Tuning a minibinder against MraZ, swap by swap

The starting design was a 71-residue minibinder with four helices, modelled against the transcriptional regulator MraZ from Verrucomicrobiota.

Target sequence, possibly one domain of the protein: MISFEQGLYAGEFRHNLDAKKRLTVPSKWRFEGDEKALYLAFRNPCGCVTIYPPALVQELKNKLSSIKLGDQKAQRAVMKLFSGADQFTIDKNGRINLSERLYQQAEISREVVLVGGVDKFHLWNPERYDAYISADEDDGDLSDVLSELGL

Starting binder: LSEIGKRLARRGLARAEAAGDDFGVIMNSIAANHDELTDRERVRSYLPFADMSPIFLRFLRELRREARRRQ

The predicted pose of the binder on its target:
Amino acid sequence: MISFEQGLYAGEFRHNLDAKKRLTVPSKWRFEGDEKALYLAFRNPCGCVTIYPPALVQELKNKLSSIKLGDQKAQRAVMKLFSGADQFTIDKNGRINLSERLYQQAEISREVVLVGGVDKFHLWNPERYDAYISADEDDGDLSDVLSELGL
Amino acid sequence: LSEIGKRLARRGLARAEAAGDDFGVIMNSIAANHDELTDRERVRSYLPFADMSPIFLRFLRELRREARRRQ
């Protein structure tokens, strides 16, 4: 079994998509061999795109493998959930490209704010991000709930 | 109390499944195959992927809002 070291994604970076809609990944978030590792991108309900790095992708694959073949409801749900996802590798120049659908859903056309989420990272439209981070209900959004849950 | 919080988080996942949320359906199916896990372990195992479910995220925000009102 190939094991991926869990990365630490901290910080905030601003990059523009190039003419081919590729995005530079910050060097601090790169690791040796990541050009051969699978990433997943999903639309986040908060309005950004969330990028799941290889360690989380592997964890997710392991969880999904426990779904019984006869559980057709769950198997269909997997197909529906992943139909909106994008998978990618980082190219040798340290850039990624996502489907036009995900960029459009997040209103990403040129400038992107890349925000670390510790075990994953997020891609934001700058105006959406500024609105998100300044909203009162986002201060400690899940922290009190996670503390209440003992996590 | 963390035990009460754990039970509330499970209700959020069941709520997501009842609403047809694909994440909720998937995670409840996985949970059904792992009777040995505590509620804490179940919650901890799927929280990294909660971003895939708007219904589950909304439920967690409702819990936070309720906790604030108790203060």
């Amino acid at each position: 079994m190939i094991s991926f070291e869990q990365g630490l994604y901290a910080g905030e970076f601003r990059h523009n998509l190039d003419a081919k809609k590729r995005l530079t990944v910050p060097s601090k978030w790169r690791f040796e061999g990541d050009e051969k590792a699978l990433y997943l991108a999903f639309r986040n309900p908060c309005g950004c795109v969330t990028i799941y790095p290889p360690a989380l992708v592997q964890e997710l694959k392991n969880k999904l493998s426990s779904i019984k073949l006869g559980d057709q409801k769950a198997q269909r749900a997997v197909m529906k959930l992943f139909s909106g996802a994008d998978q990618f590798t980082i190219d040798k120049n340290g850039r990624i490209n996502l489907s036009e659908r995900l960029y459009q859903q997040a209103e990403i056309s040129r400038e992107v704010v890349l925000v670390g989420g510790v075990d994953k990272f997020h891609l934001w439209n700058p105006e959406r991000y500024d609105a998100y981070i300044s909203a009162d209900e986002d201060d400690g959004d899940l922290s009190d709930v996670l503390s209440e849950l003992g996590l | 109390l963390s035990e009460i919080g754990k039970r509330l988080a499970r209700r959020g996942l069941a709520r997501a499944e009842a609403a047809g949320d694909d994440f909720g359906v998937i995670m409840n199916s996985i949970a059904a195959n792992h009777d040995e896990l505590t509620d804490r372990e179940r919650v901890r195992s799927y929280l990294p992927f909660a971003d895939m479910s708007p219904i589950f995220l909304r439920f967690l925000r409702e819990l936070r809002r309720e906790a604030r009102r108790r203060q």

The binder's second helix laid V25, I26 and I30 against the target's surface from K63 to L81. Its third helix set F49 and M52 among largely hydrophobic target residues and paired D51 with the target's K120, while its fourth reached the target's P45 and C-terminal stretch. All structures here were predictions, and the binding outcomes were computed from them rather than measured. Each step was made on the current lead, the best design up to that point.

The first step combined G5Y and F49Q. Compared with the starting design, the variant showed a large loss of predicted affinity and was dropped. The binder's G5, in helix 1, had only grazed the target, whereas F49 had nestled among the target's Y52, L56, E59, L60 and K63. The variant could not be placed reliably. A polar glutamine was probably a poor substitute for a ring in that greasy site, though G5Y may have contributed.

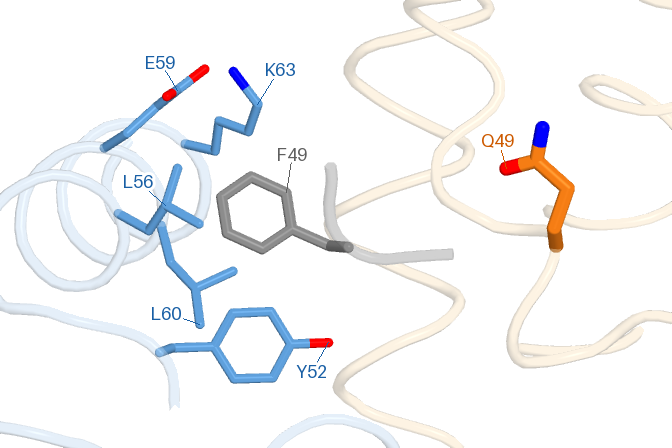
F49Q overlaid on the earlier pose, with the old side chain in gray, the new one in orange, and target residues Y52, L56, E59, L60 and K63 in blue. Throughout, dashed lines are the polar contacts of just the one model drawn; the text follows the consensus of the predictions, so the two can differ.

K6R with I30L left the design a weaker binder in the prediction, so neither was kept. In helix 1, R6 reached the target's L151, where lysine had made no lasting contact. L30 kept isoleucine's target partners, K63 and I67, and added S66. Elsewhere, however, the binder's I26 came off the target's L81, and its L57 off the target's P45. Those hydrophobic losses may have outweighed the additions.

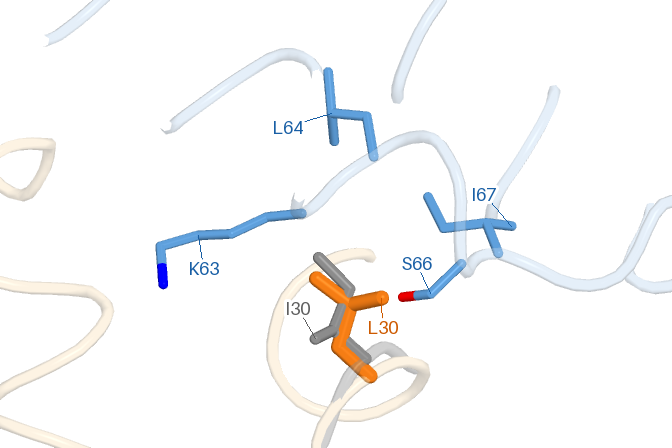
I30L beside target residues K63, L64, S66 and I67.

For I4T, the computed binding outlook was positive, and this variant became the current lead. Neither side chain at this helix 1 position held a contact with the target, so the effect was presumably indirect. The binder's F23 now met the target's L81, and its E17 rested against the target's K73. The binder's S45 bonded differently to the target's K63, while its N33 and R40 gave up hydrogen bonds to the target's backbone.

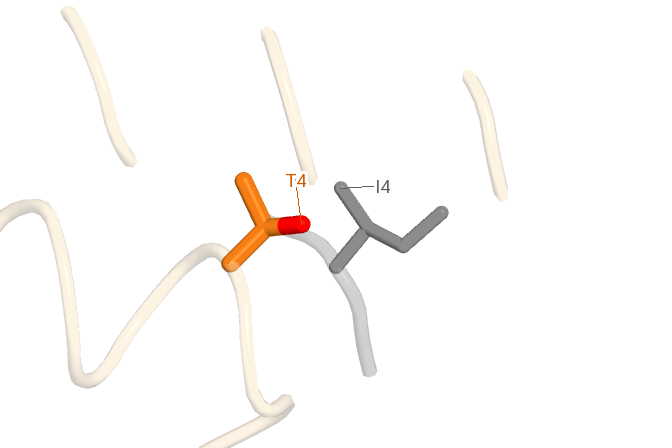
I4T, with no target residue near enough to draw.

With E17D and D51N, the binder was expected to bind far worse, and the lead stood. The shorter D17 kept the salt bridge to the target's K73 but no longer lay against it. N51 sat beside the target's N44 and, being neutral, lost aspartate's salt bridge to the target's K120. The whole binder also shifted. The missing charge pair was a plausible cause, although the two swaps were not separated.

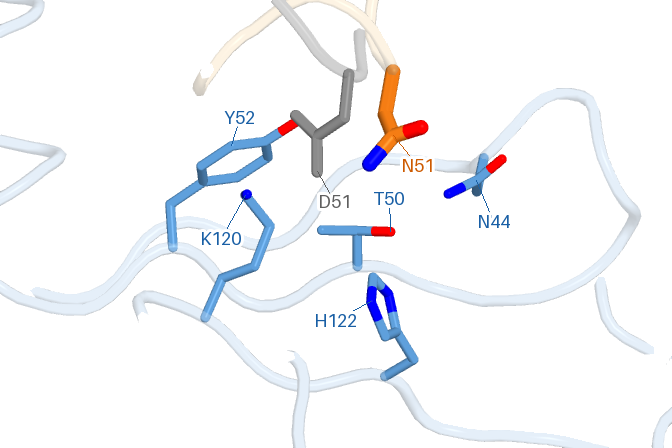
D51N among target residues N44, T50, Y52, K120 and H122.

The variant with E17Y and F49W fell far short of the current lead in modelled binding and was set aside. No trustworthy bound arrangement emerged. Tyrosine could not supply the charge that E17 had offered the target's K73, and tryptophan may have been too bulky for the site around the target's L56 and L60. Either swap could have done the damage.

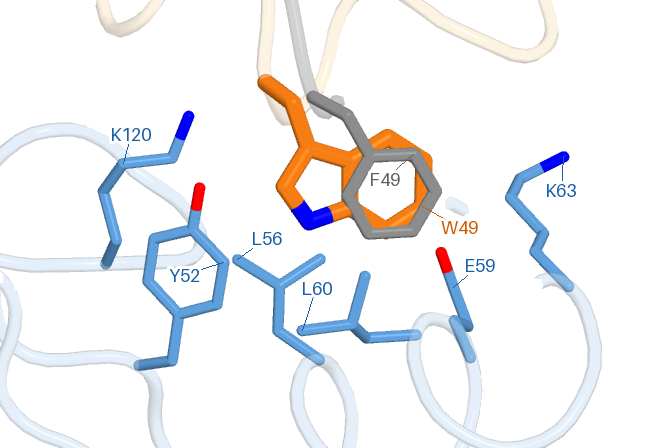
F49W with target residues Y52, L56, E59, L60, K63 and K120.

Relative to the current lead, the binder carrying D22P and I30F lost predicted affinity and was not kept. Both swaps were in helix 2. P22 stayed on the target's A77 and traded its K80 for L81. I30 had fitted against the target's K63, L64 and I67, but F30 merely brushed K63 and S66. The rigid ring apparently fitted less well, and proline may also have constrained the backbone.

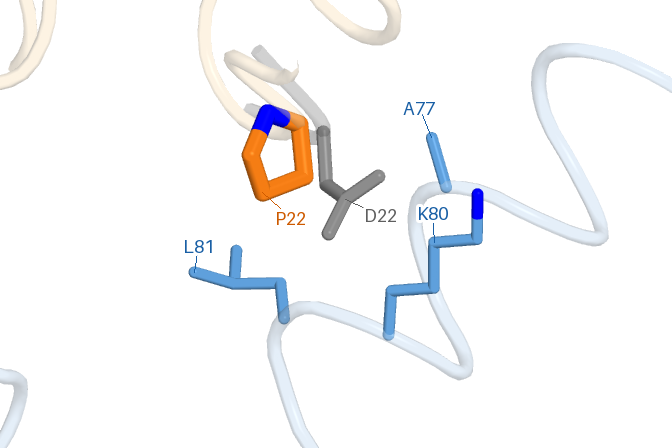
D22P next to target residues A77, K80 and L81.

L13W made the design a much weaker predicted binder, so leucine stayed. From helix 1, L13 had lightly touched the target's K73, and W13 found no regular partner. Farther away, the binder's M52 lost contact with the target's T50, while its N33 regained a hydrogen bond. These modest changes did not explain so large a drop.

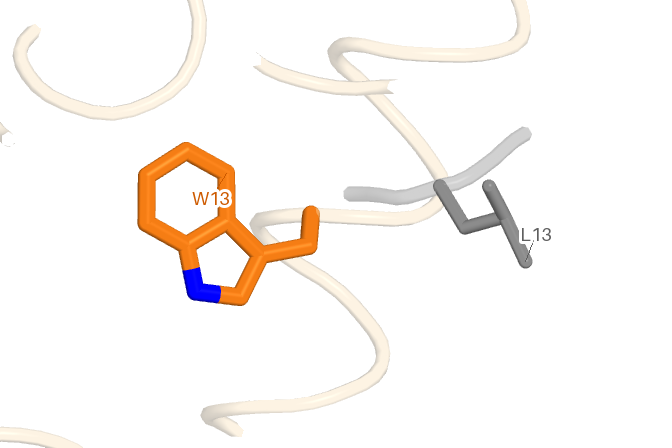
L13W, with no target residue within drawing range.

The predicted outlook for Y46F with M52R was negative, and the lead was unchanged. In helix 3, F46 leaned on the target's K63 just as tyrosine had. The binder's M52 had covered the target's strand residues F42, N44 and T50, whereas R52 lay against the target's F42 and Y52 and hydrogen bonded to the backbone of its R43. That bond may not have repaid the cost of bringing a charge into a partly hydrophobic patch.

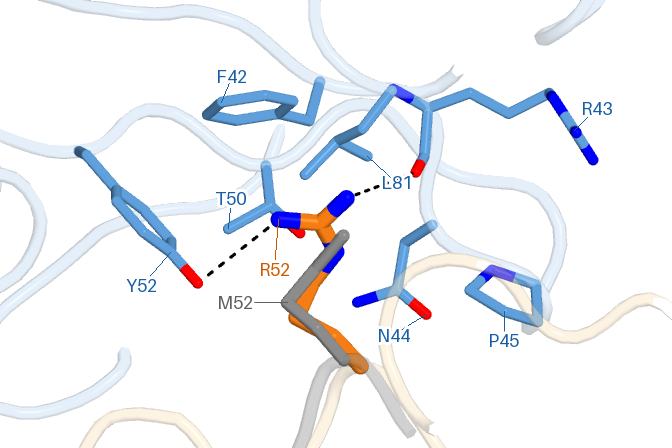
M52R with target residues including F42, R43, N44, T50 and Y52.

Given N33D and L57A, the binder was expected to bind better, and both swaps entered the current lead. In helix 2, N33 had skimmed the target's K68 and D71, and D33 skimmed its S66 and K68. Position 57, in helix 4, had no persistent target contact before or after. A negative charge near the target's K68 might have helped, but the contacts gave no clear reason to credit either swap.

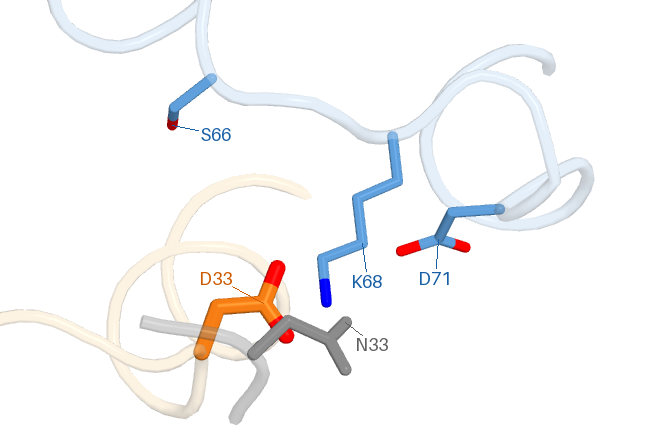
N33D near target residues S66, K68 and D71.

The variant with L47Y and D51K badly underperformed the current lead in computed binding and was discarded. In helix 3, Y47 settled against the target's D144, V145 and E148, a region leucine had only grazed. K51, however, lost both the salt bridge to the target's K120 and a backbone hydrogen bond with its N44. Reversing the charge beside a lysine probably cost more than the tyrosine could return.

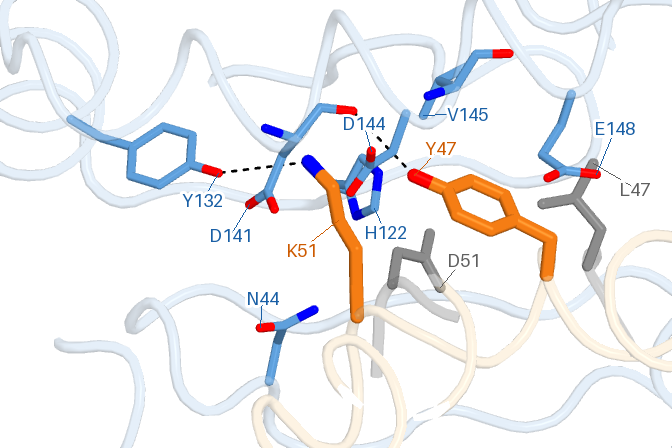
D51K and L47Y with target residues including N44, Y132, D144, V145 and E148.

Against the current lead, the binder carrying Y46F and L47A showed essentially no change in predicted affinity, and the swaps were not adopted. F46 preserved the contact with the target's K63, while A47 gave up faint contacts with the target's V145, L146 and L149. Unless the effects cancelled, neither the tyrosine hydroxyl nor the leucine side chain was contributing much.

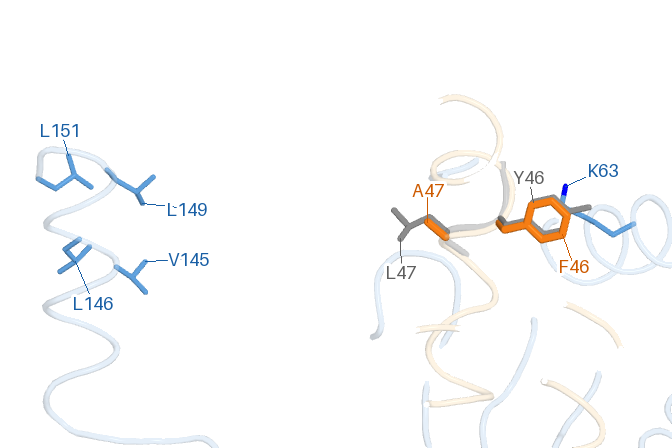
Y46F and L47A with target residues K63, V145, L146, L149 and L151.

M27Y and R61I together left a far weaker binder in the model, and both were dropped. In helix 2, Y27 lost methionine's slight touch on the target's L60, while in helix 4, I61 sat more firmly than arginine on the target's D141 and V145. The binder's I30 came off the target's K63, its D51 stopped lying against the target's K120, and its D33 approached the like-charged target residue D71. These knock-on changes may have been the problem.

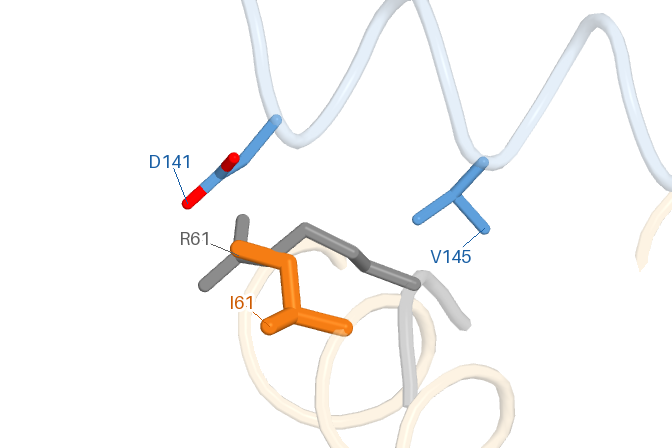
R61I beside target residues D141 and V145.

For M52R alone, the computed outlook was strongly negative, so methionine stayed. It had been in contact with the target's F42, N44, T50 and Y52. Arginine again bonded to the backbone of the target's R43, and it reached P45, but it left T50 and Y52. This step isolated the swap, supporting the idea that the patch preferred a flexible nonpolar side chain to a charged one.

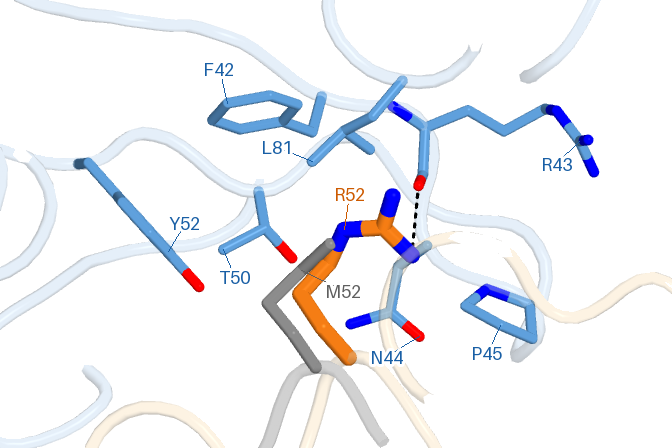
M52R among target residues F42, R43, N44, P45, T50, Y52 and L81.

With G12A and Y46F in place, the binder was predicted to bind much worse, and the lead held. Position 12, in helix 1, made no regular target contact in either form, and F46 still met the target's K63. Yet the binder moved, weakening or breaking the contacts of its E17, F23 and S45 with the target's K73, L81 and K63, respectively. Since Y46F had been tolerated alongside L47A, suspicion fell on G12A, whose extra methyl group may have crowded the binder's own helices.

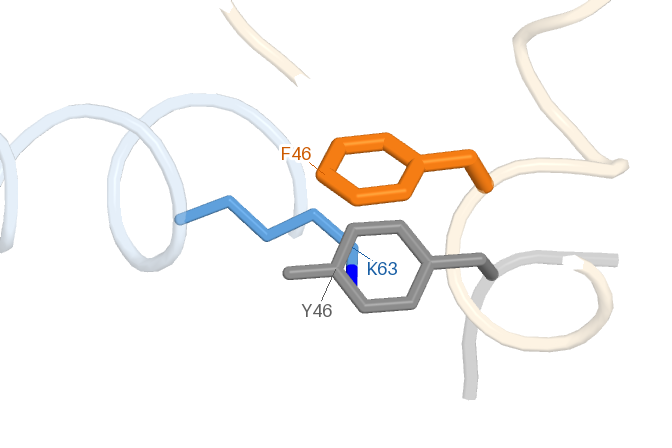
Y46F beside target residue K63.

The variant with D22L and F49D trailed the current lead by a wide margin in predicted binding and was rejected. It had no dependable docked position. D22 had rested on the target's A77 and K80, and its replacement may have mattered, but putting a charge into the hydrophobic site of the binder's F49 looked the likelier cause. Glutamine, tryptophan and aspartate there had all coincided with an unreliable placement, though always beside a second swap.

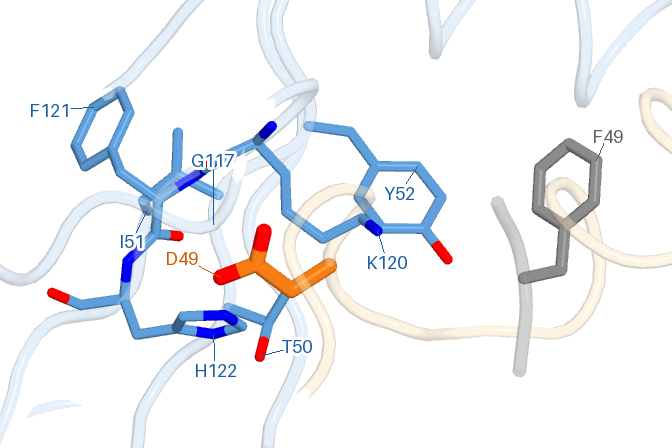
F49D overlaid on the earlier pose, with target residues including T50, Y52, K120 and H122.

Compared with the current lead, the binder carrying D51L showed a large loss of modelled affinity, so aspartate stayed. Leucine found the target's L142 but gave up the salt bridge to its K120 and the backbone hydrogen bond with its N44. The binder's P48 also lost its backbone bond to that lysine, and F49 slipped off the target's L56. As with asparagine and lysine here, the result suggested that the negative charge helped anchor helix 3.

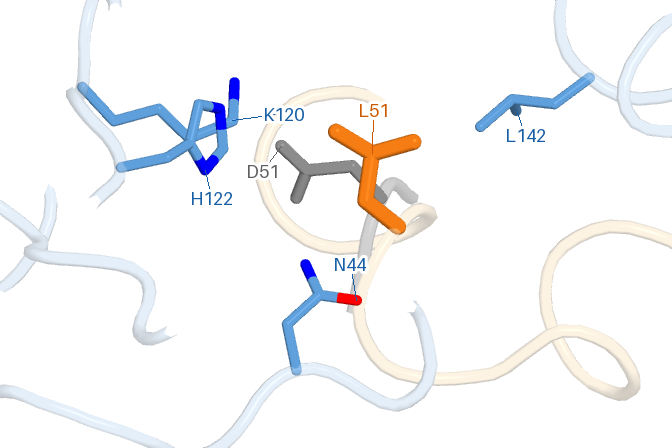
D51L with target residues N44, K120, H122 and L142.

R42F with R70Q made the design a stronger predicted binder, and it became the current lead. Neither binder position, 42 in helix 3 or 70 in helix 4, engaged the target consistently before or after, and the binder's I30 lost its contact with the target's K63. The contacts did not explain the gain. Shedding two positive charges may have suited a target site rich in lysines.

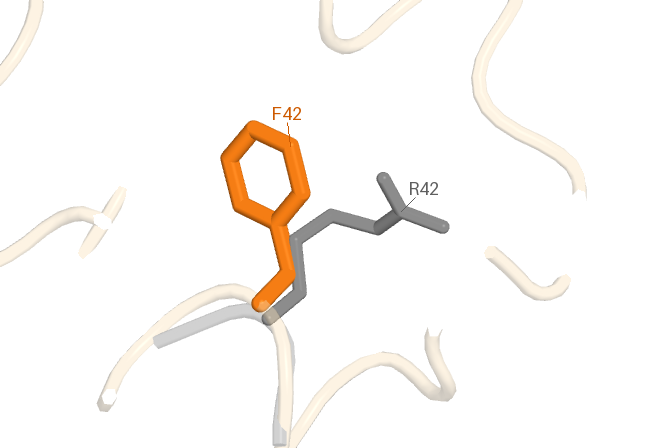
R42F on the binder, with no target residue close enough to show.

That design, carrying I4T, N33D, R42F, L57A and R70Q, was the best overall. It was predicted to bind far better than the start, with a confidently modelled interface.

Final binder: LSETGKRLARRGLARAEAAGDDFGVIMNSIAADHDELTDREFVRSYLPFADMSPIFARFLRELRREARRQQ

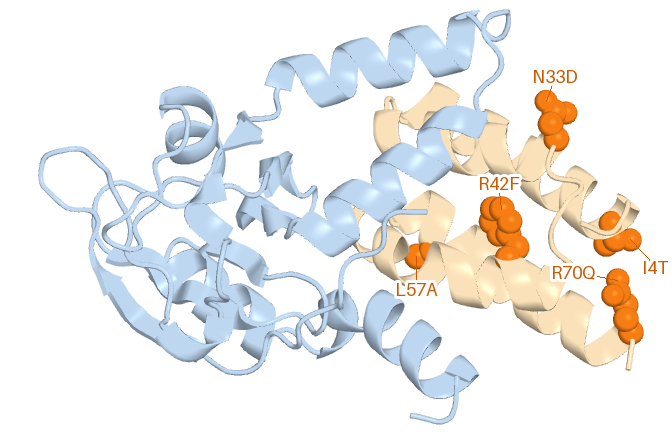
The whole final complex, with the target in pale blue, the binder in pale orange, and side chains that differ from the start as orange spheres.

For this target, the predictions favored a binder anchored through helix 3. That meant phenylalanine at 49 for the site around the target's Y52, L56 and L60, aspartate at 51 for the target's K120, and nonpolar methionine at 52 over the target's strands. Either tyrosine or phenylalanine at 46 could lean on the target's K63. Around this core, the binder's hydrophobic F23, V25, I26 and I30 covered the target from I67 to L81, and its acidic E17 paired with the target's K73.

The predictions disfavored losing the charge at binder position 51, adding a positive one at 52, and every variant that replaced F49. Variants with more bulk at 12 or 13, or a substitute for I30, also fared worse. The computed gains all came from positions with little or no target contact, with the central side chains left in place.